# Reading an Antibody Interface on Intraflagellar Transport Protein 81 Homolog

The target is the intraflagellar transport protein 81 homolog from *Adineta steineri*, and the binder is an antibody Fv, with residues numbered sequentially along each chain.

Target sequence: MVEQLKFIVEQLKRPPFNRKDYNILTFDNLTNNQLLQVLTDVFAVVDPYDPSHKIDIRDEEPDKTATRHMNTLKMLGYRPKLETDVNTFRQNLVSGDKSVVFPILQWLLEKIPEHKERAYLGRYLSRIDVPSEFLSDPEIAEQHERSDELMEEFKEVHREYKELTSTPHTIEDLRRDIKQLEDEKETLQKTT

Starting design: VH: QVQLQQSGAELSKPGASVKMSCKASGYTFTSNRMHWIKQRPGQGLEWIGYINPKSGYIEYNQNFKDKATLTADKSSSTAYMELSSLTSEDSAVYYCARSYRGSFYWGQGTTLTVSS VL: DIQLTQSPSSLAVSAGDNVTMSCKSSQSLLLGPFLWPRFAWYQQKPGQSPKLLIYWTSNRHSGVPDRFTGSGSGTDFTLTISRVQVEDLAIYYCHQRQGRATFGGGTKLEIK

Predicted starting complex, target first:
Amino acid sequence: MVEQLKFIVEQLKRPPFNRKDYNILTFDNLTNNQLLQVLTDVFAVVDPYDPSHKIDIRDEEPDKTATRHMNTLKMLGYRPKLETDVNTFRQNLVSGDKSVVFPILQWLLEKIPEHKERAYLGRYLSRIDVPSEFLSDPEIAEQHERSDELMEEFKEVHREYKELTSTPHTIEDLRRDIKQLEDEKETLQKTT
Amino acid sequence: QVQLQQSGAELSKPGASVKMSCKASGYTFTSNRMHWIKQRPGQGLEWIGYINPKSGYIEYNQNFKDKATLTADKSSSTAYMELSSLTSEDSAVYYCARSYRGSFYWGQGTTLTVSS
Amino acid sequence: DIQLTQSPSSLAVSAGDNVTMSCKSSQSLLLGPFLWPRFAWYQQKPGQSPKLLIYWTSNRHSGVPDRFTGSGSGTDFTLTISRVQVEDLAIYYCHQRQGRATFGGGTKLEIK
């Protein structure tokens, strides 16, 4: 608990968060709802491609906050420890309990680049959901199949280039996302 | 198409009370807090307080604690503010505003004139 | 409570000019759980209710022209309007919601 709390506070003091005002005491004194806001803001940093993370949870129903948090954790691949049943985990996440939120914050903060990459790739790995009534059109069905093939090609090319670091290889969406990541990096760390 | 429709202009005498309304549409009324803000002619904006329509919880600006009473009716999606013991200092435009994403989204305002 | 002090109280400029107005808070807005300060700018045109321009210090609300720019941190915040147009005639209010909501006294912009 104390070592976990120290880690979280140390990471939040650093770019891109820059909360140099935090210490163990001030952070530990945050309310459960304030902790859920910290979690929301950390999601905005690790998944900058989704504007829905930039929200003030004081202005929404708790169930909406909980749904967004659960969906984001699922997309990022968070696996809660098995000793806690799923219903208890969900209930404690909804309420902002430290026993659930601190491990999630630690997990997010330990691997920010990896989480950003997974969030980025999730955009390209999502199938375009075409209603079945439109798939009876041969042209639409062909375009949908081409989109799926391109996504598989992208996965393979990206796997190769991950080890070699950034190579512009494909479509303007990658250029746009790279620009977005560069802008976020400057905002969070290097902006002068 | 979120709308906050406020009640019409009020003319009142000193010492009386007035109750004004704010009807919400285009969103779930109980999902957001409803704030009230005072604006005197040619002057700035002053936050009065908010009500959480779901729970009934109210927070007042200390300056309005003995002046304003906030209520809400879930069935009509309407928030109310009652001002008591009116003086000329209460002559103002009063806005309701829902808070969403940390910001205010305002109704059209209700003008209150307190004349002797 | 956090007090906001706006300056200047009014200014008059010609169409096409650039304008900068400031807002200072009595306390740093870096406190609390928020990564981005809950600091906003509202525009109130004559006879209208306030409308959101800028939220979270620098984010433009939907439909706001890009000539409106918000910036700042800590206690010092600015709104810049480039190439001011006649329809920008309004009173501009800064606002914070880190805690209990408060507003600045306003800056009246006139176009001459």

Both the complex structures and the effects on binding are computed, the effects by scoring modelled interfaces; nothing here has been measured. Each mutant is compared with the reference, meaning the best design so far, and an edit is carried forward only if it is predicted to improve on it.

## The light-chain CDR-L1 loop

The first edit is light-chain W36→R, in CDR-L1. The mutant's engagement with the target likely fades, and by a large margin. In the reference, the W36 side chain packs against target D41 and A44. In the mutant the whole binder is modelled in a different place, where R36 lies against target R176, a residue of like charge, and its backbone hydrogen-bonds to target Q180. A plausible reading is that a charged, flexible side chain cannot replace the broad nonpolar surface of tryptophan. The reference stays as it was.

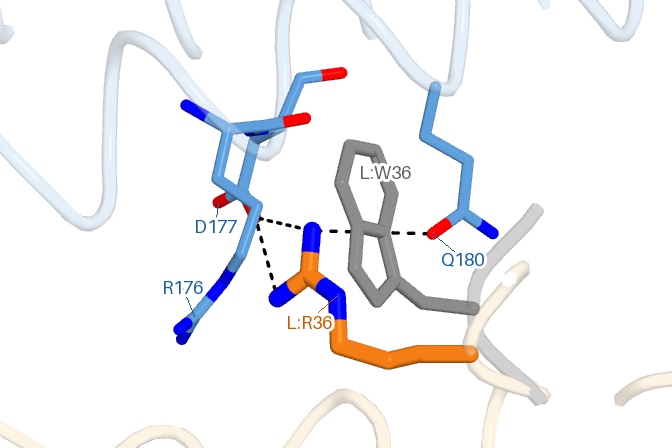
Close-up of light-chain W36→R, with the old binder laid onto the new pose: old side chain gray, new one orange, and target residues R176, D177 and Q180 blue. Only one of the repeated predictions is pictured each time, with dashes for its possible hydrogen bonds; some don't hold up in repeat predictions, and the text doesn't count them.

It is light-chain W36→N, at the same position, whose consequences for binding are reported next: binding is predicted to worsen greatly. Asparagine is small and polar, and the model finds no placement of this mutant that can be trusted, so there are no new contacts to read. What can be said is that the packing on target D41 and A44 needs a large side chain, and asparagine probably offers too little surface. The edit is dropped.

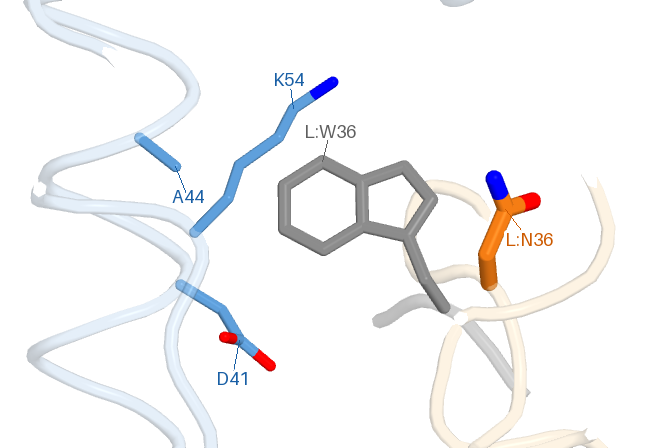
Close-up of light-chain W36→N, laid onto the earlier design's pose, with target residues D41, A44 and K54.

Should light-chain L35→I be made, recognition of the target is predicted to deteriorate sharply. L35 is the neighbour of W36. Its side chain packs on target F17 and D41, and its backbone hydrogen-bonds to D41. Isoleucine is just as greasy and has the same number of atoms, but it branches closer to the backbone. Since the mutant has no dependable modelled pose, the cause stays open; shape, rather than hydrophobicity, is the likelier suspect. The reference keeps L35.

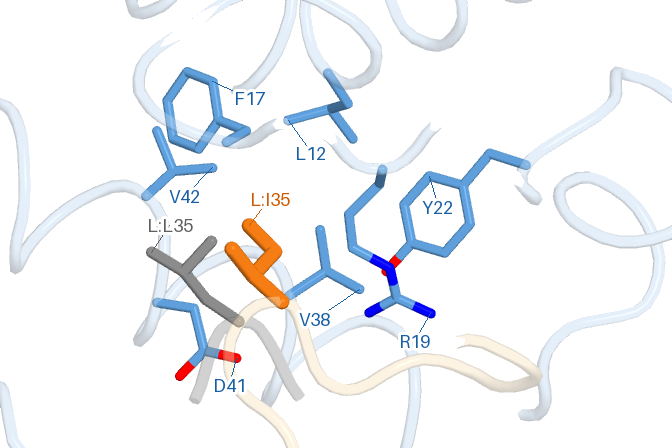
Close-up of light-chain L35→I, with target residues L12, F17, R19, Y22, V38, D41 and V42.

The light-chain F34→H mutant's engagement with the target likely fades, again by a lot. F34, also in CDR-L1, packs its ring on target Q37 and R58, while its backbone hydrogen-bonds to target R19. Histidine keeps a ring, but a smaller and more polar one. The model does not settle on a credible arrangement for the mutant, so the inference is modest: this spot seems to want a nonpolar ring. The reference is unchanged.

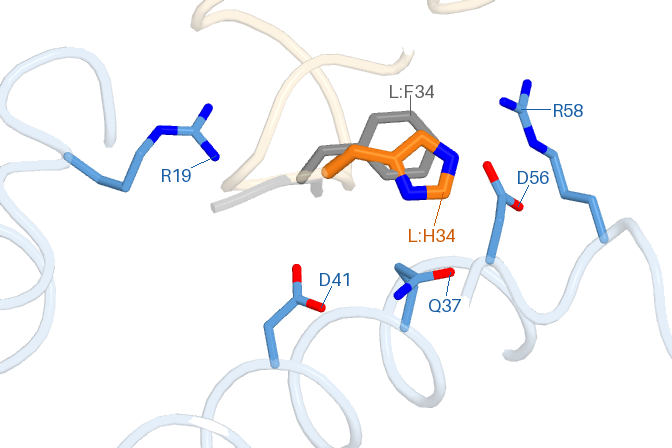
Close-up of light-chain F34→H, laid onto the earlier design's pose, with target residues R19, Q37, D41, D56 and R58.

It is light-chain R38→K whose consequences for binding come next: binding is predicted to worsen greatly. In the reference, R38 forms a salt bridge with target D56, though it also sits near target R58, which carries the same charge. Lysine keeps the positive charge, yet the mutant yields no reliable pose. Charge alone therefore does not seem to be enough here; arginine's larger head group, able to form more hydrogen bonds, may matter. R38 stays.

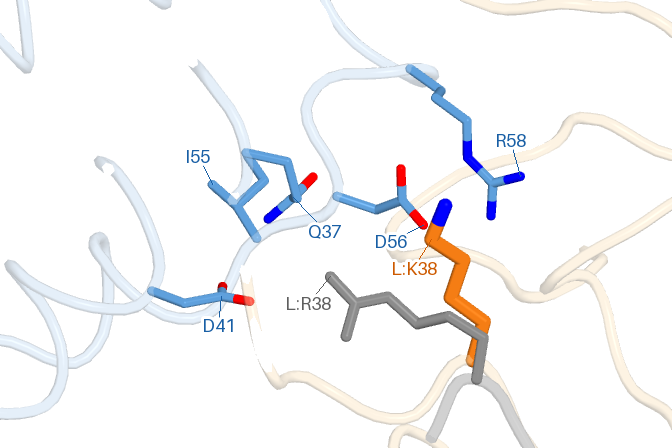
Close-up of light-chain R38→K, laid onto the earlier design's pose, with target residues Q37, D41, I55, D56 and R58.

Should light-chain L30→Q be made, recognition of the target is expected to deteriorate markedly. This case is instructive because L30 touches the target only through its backbone, which hydrogen-bonds to target R19. The edit swaps a nonpolar side chain for a polar one that could, in principle, leave that bond alone. Even so, the model gives no trustworthy placement. The contacts do not explain the size of the loss; an effect on the loop's own shape is possible but not shown. The reference keeps L30.

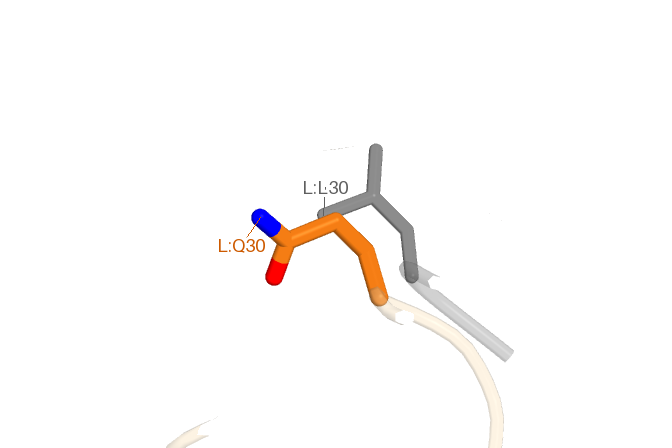
Close-up of light-chain L30→Q, laid onto the earlier design's pose, with no target residue close enough to be drawn.

## The heavy-chain CDR-H1 loop

Attention moves to the other chain. The heavy-chain N32→T mutant's engagement with the target likely intensifies, a plain gain. In the reference, the N32 side chain hydrogen-bonds to the backbone of target D59. In this model T32 makes only slight contact with D59, so the bond is gone. Elsewhere, light-chain L31 now packs on target D21, while light-chain G32 loses its backbone hydrogen bond to target R19. This mixed tally does not account for the gain. The edit is carried forward, and the reference now has T32.

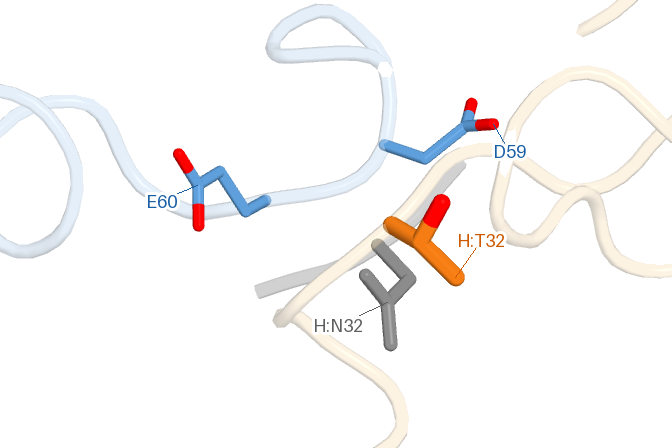
Close-up of heavy-chain N32→T, with target residues D59 and E60.

## Back to light-chain CDR-L1

It is light-chain W36→L, made in the new reference, whose consequences for binding are reported here: binding is predicted to worsen greatly. W36 now packs on target K54 as well as D41 and A44. Leucine is nonpolar but smaller, and has no aromatic ring. No convincing pose emerges for the mutant. Hydrophobicity by itself, then, does not appear to satisfy this position; the flat aromatic surface is probably part of what is needed. W36 remains.

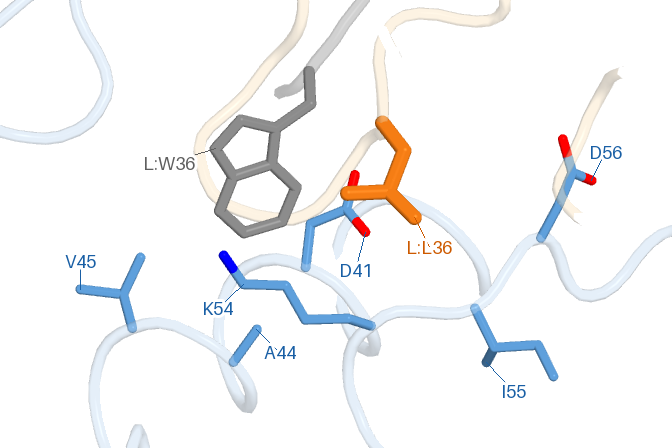
Close-up of light-chain W36→L, laid onto the earlier design's pose, with target residues D41, A44, V45, K54, I55 and D56.

Should light-chain F34→N be made, recognition of the target is predicted to deteriorate severely. The F34 ring still packs on target Q37 and R58 in this reference, and its backbone still bonds to R19. Asparagine removes the ring altogether and puts a short polar group in its place, and the modelled complex is again too uncertain to interpret. Together with the histidine mutant, this suggests that polarity is poorly tolerated here. F34 is kept.

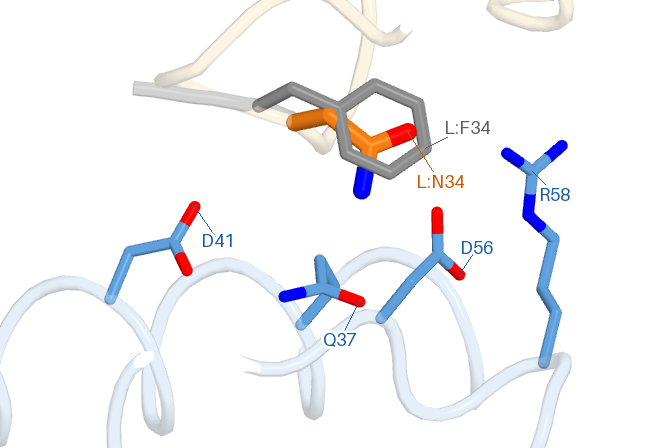
Close-up of light-chain F34→N, laid onto the earlier design's pose, with target residues Q37, D41, D56 and R58.

The light-chain W36→R mutant, now built with heavy-chain T32 in place, has an engagement with the target that likely fades, once more by a large margin. The binder is modelled in a different pose, and R36 makes no lasting contact with the target. The packing on D41, A44 and K54 is lost. The heavy-chain edit has not made arginine acceptable, which fits the idea that position 36 needs nonpolar surface more than charge. The reference stands.

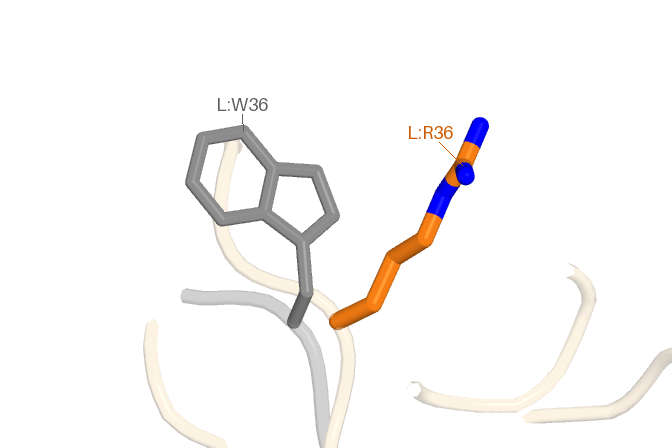
Close-up of light-chain W36→R, with the old binder laid onto the new pose and no target residue close enough to be drawn.

It is light-chain W36→H whose consequences for binding are reported here: binding is predicted to worsen greatly. Histidine is aromatic, so this edit asks whether any ring will do. The model offers no pose worth relying on. Histidine's ring is smaller than tryptophan's and much more polar, and the likely lesson is that a ring must also be nonpolar to sit against D41, A44 and K54. The reference still has W36.

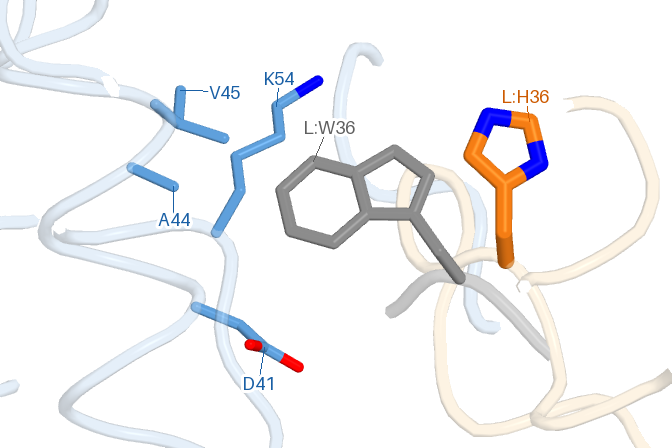
Close-up of light-chain W36→H, laid onto the earlier design's pose, with target residues D41, A44, V45 and K54.

## The heavy-chain CDR-H3 loop

Should heavy-chain Y100→H be made, recognition of the target is predicted to deteriorate, plainly rather than drastically. Y100 only grazes target D59, and H100 does the same. The visible change is at a distance: light-chain W56, in CDR-L2, no longer packs on target I55. That loss may contribute, but the direct contacts of position 100 explain little. The reference keeps Y100.

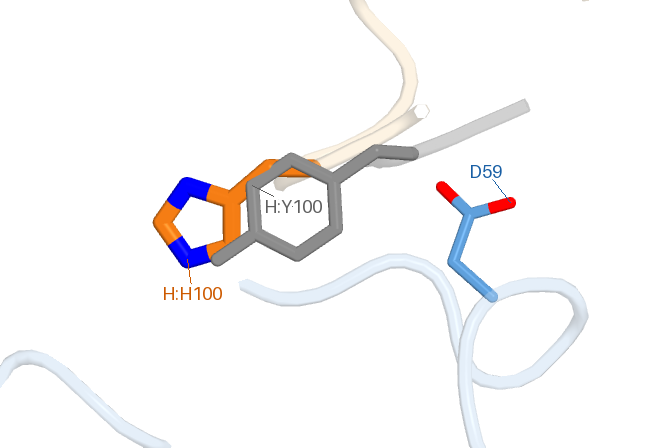
Close-up of heavy-chain Y100→H, with target residue D59.

The heavy-chain S99→M mutant's engagement with the target likely fades, and heavily. S99 hydrogen-bonds to target D59 through its small polar side chain. M99 can only pack against that acidic residue. Around it, the backbone bonds of heavy-chain R101 and G102 to D59 disappear, as does the salt bridge between light-chain R38 and target D56. There are gains too: R101 packs on target P51, light-chain L35 on target L12, and the G32 backbone bonds to R19. They do not make up the difference, probably because a long nonpolar side chain is a poor partner for an aspartate. S99 stays.

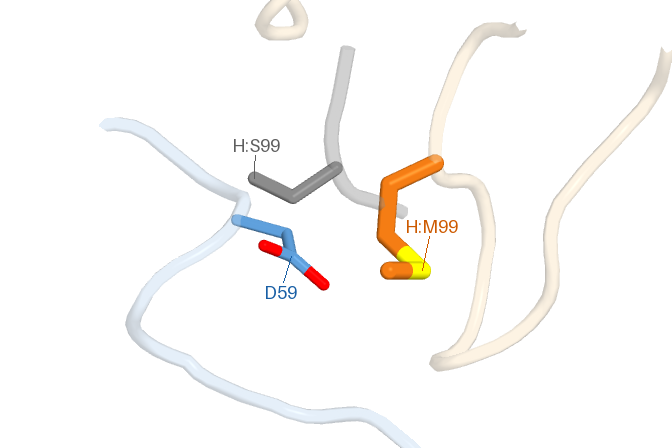
Close-up of heavy-chain S99→M, with target residue D59.

## Heavy-chain CDR-H1 once more

It is heavy-chain T32→H whose consequences for binding are reported here: binding is predicted to worsen greatly. T32 has only a light touch on target D59 in the reference. Histidine is much bulkier, and the mutant has no pose that can be read with confidence. Crowding is a reasonable guess, since the two smaller residues tried here, asparagine and threonine, both give a readable interface. T32 is retained.

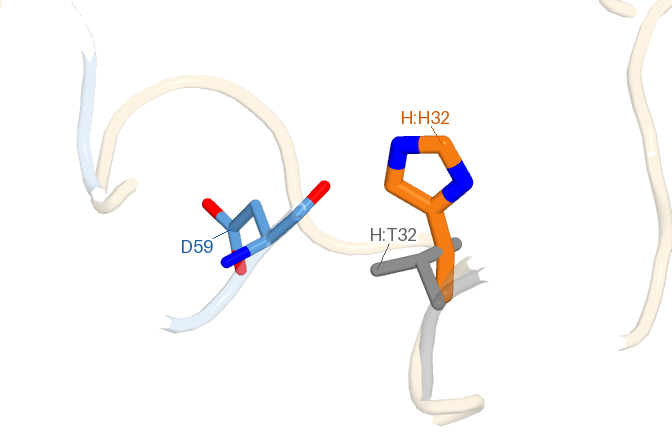
Close-up of heavy-chain T32→H, laid onto the earlier design's pose, with target residue D59.

## Light-chain CDR-L1 and CDR-L3

Should light-chain W36→F be made, recognition of the target is predicted to improve, a plain gain. F36 gives up target A44 and K54 but keeps D41 and adds F17 and V45. Nearby, light-chain F34 packs on D56, L35 packs on L12, and the G32 backbone bonds to R19. Against this, the heavy-chain R101 backbone bond to D59, the L31 packing on D21 and the R38 salt bridge with D56 are lost. A likely reason for the gain is that phenylalanine stays aromatic and nonpolar while reaching more greasy target surface. The edit is carried forward, and the reference now has T32 and F36.

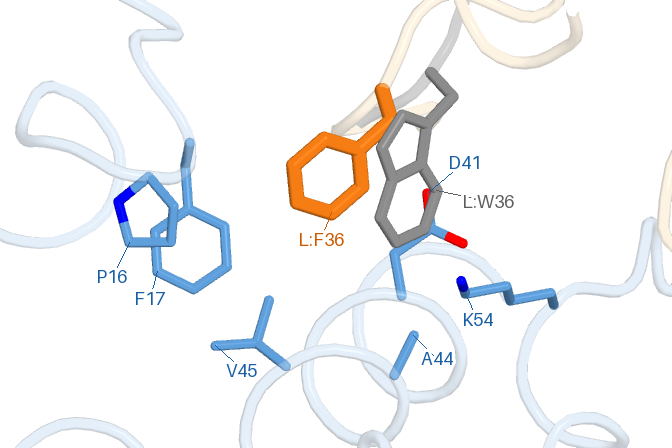
Close-up of light-chain W36→F, with target residues P16, F17, D41, A44, V45 and K54.

The light-chain R97→Q mutant's engagement with the target likely fades, by a large margin. R97, in CDR-L3, forms salt bridges with target D56 and D59, and its backbone hydrogen-bonds to target R58, whose like charge lies close by. Glutamine is polar but uncharged, so it cannot form either salt bridge, and the model finds no dependable pose. Losing the positive charge is the likely cause. The reference keeps R97.

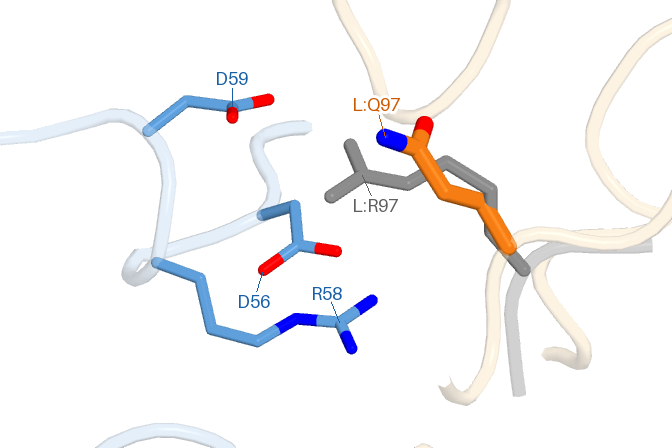
Close-up of light-chain R97→Q, with target residues D56, R58 and D59.

## The whole interface

The best design overall carries heavy-chain N32→T + light-chain W36→F, and is predicted to bind far better than the starting design.

Final design: VH: QVQLQQSGAELSKPGASVKMSCKASGYTFTSTRMHWIKQRPGQGLEWIGYINPKSGYIEYNQNFKDKATLTADKSSSTAYMELSSLTSEDSAVYYCARSYRGSFYWGQGTTLTVSS VL: DIQLTQSPSSLAVSAGDNVTMSCKSSQSLLLGPFLFPRFAWYQQKPGQSPKLLIYWTSNRHSGVPDRFTGSGSGTDFTLTISRVQVEDLAIYYCHQRQGRATFGGGTKLEIK

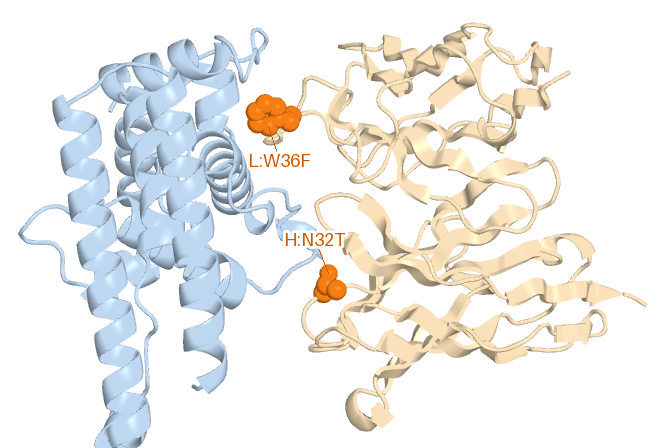
The whole final complex, with the target pale blue, the binder pale orange, and the side chains that differ from the start shown as orange spheres.

What does this target want from a binder? The predictions favor a light-chain CDR-L1 that presents nonpolar side chains to a groove lined by target L12, F17, V38, D41 and V45. Position 36 is the best tested: phenylalanine is favored over tryptophan, while leucine, histidine, asparagine and arginine all do badly, so the side chain should be both aromatic and nonpolar. Position 34 favors phenylalanine over histidine or asparagine. Position 35 favors leucine even over isoleucine, though that rests on one edit, as does the preference for leucine at position 30, which the contacts leave unexplained.

Around the groove lie acidic target residues, and here the predictions favor arginine. Light-chain R97 pairs with D56 and D59, and replacing it with an uncharged residue is costly. Light-chain R38 pairs with D41 in the final model, and lysine is not an adequate substitute. Target R58 sits among these acids, so positive charge has to be placed with care.

On the heavy chain, target D59 is the focus. The predictions favor a small polar side chain at position 99, where serine hydrogen-bonds to D59, and a small one at position 32, where threonine does better than asparagine and much better than histidine. In the final model T32 does bond to the D59 backbone, although it did not when first introduced, so the source of its benefit remains uncertain. Tyrosine is favored over histidine at position 100, for reasons the contacts do not show.

What to avoid follows from this: polar or charged side chains in the groove, bulk at heavy-chain position 32, a long nonpolar side chain facing D59, and the loss of either light-chain arginine.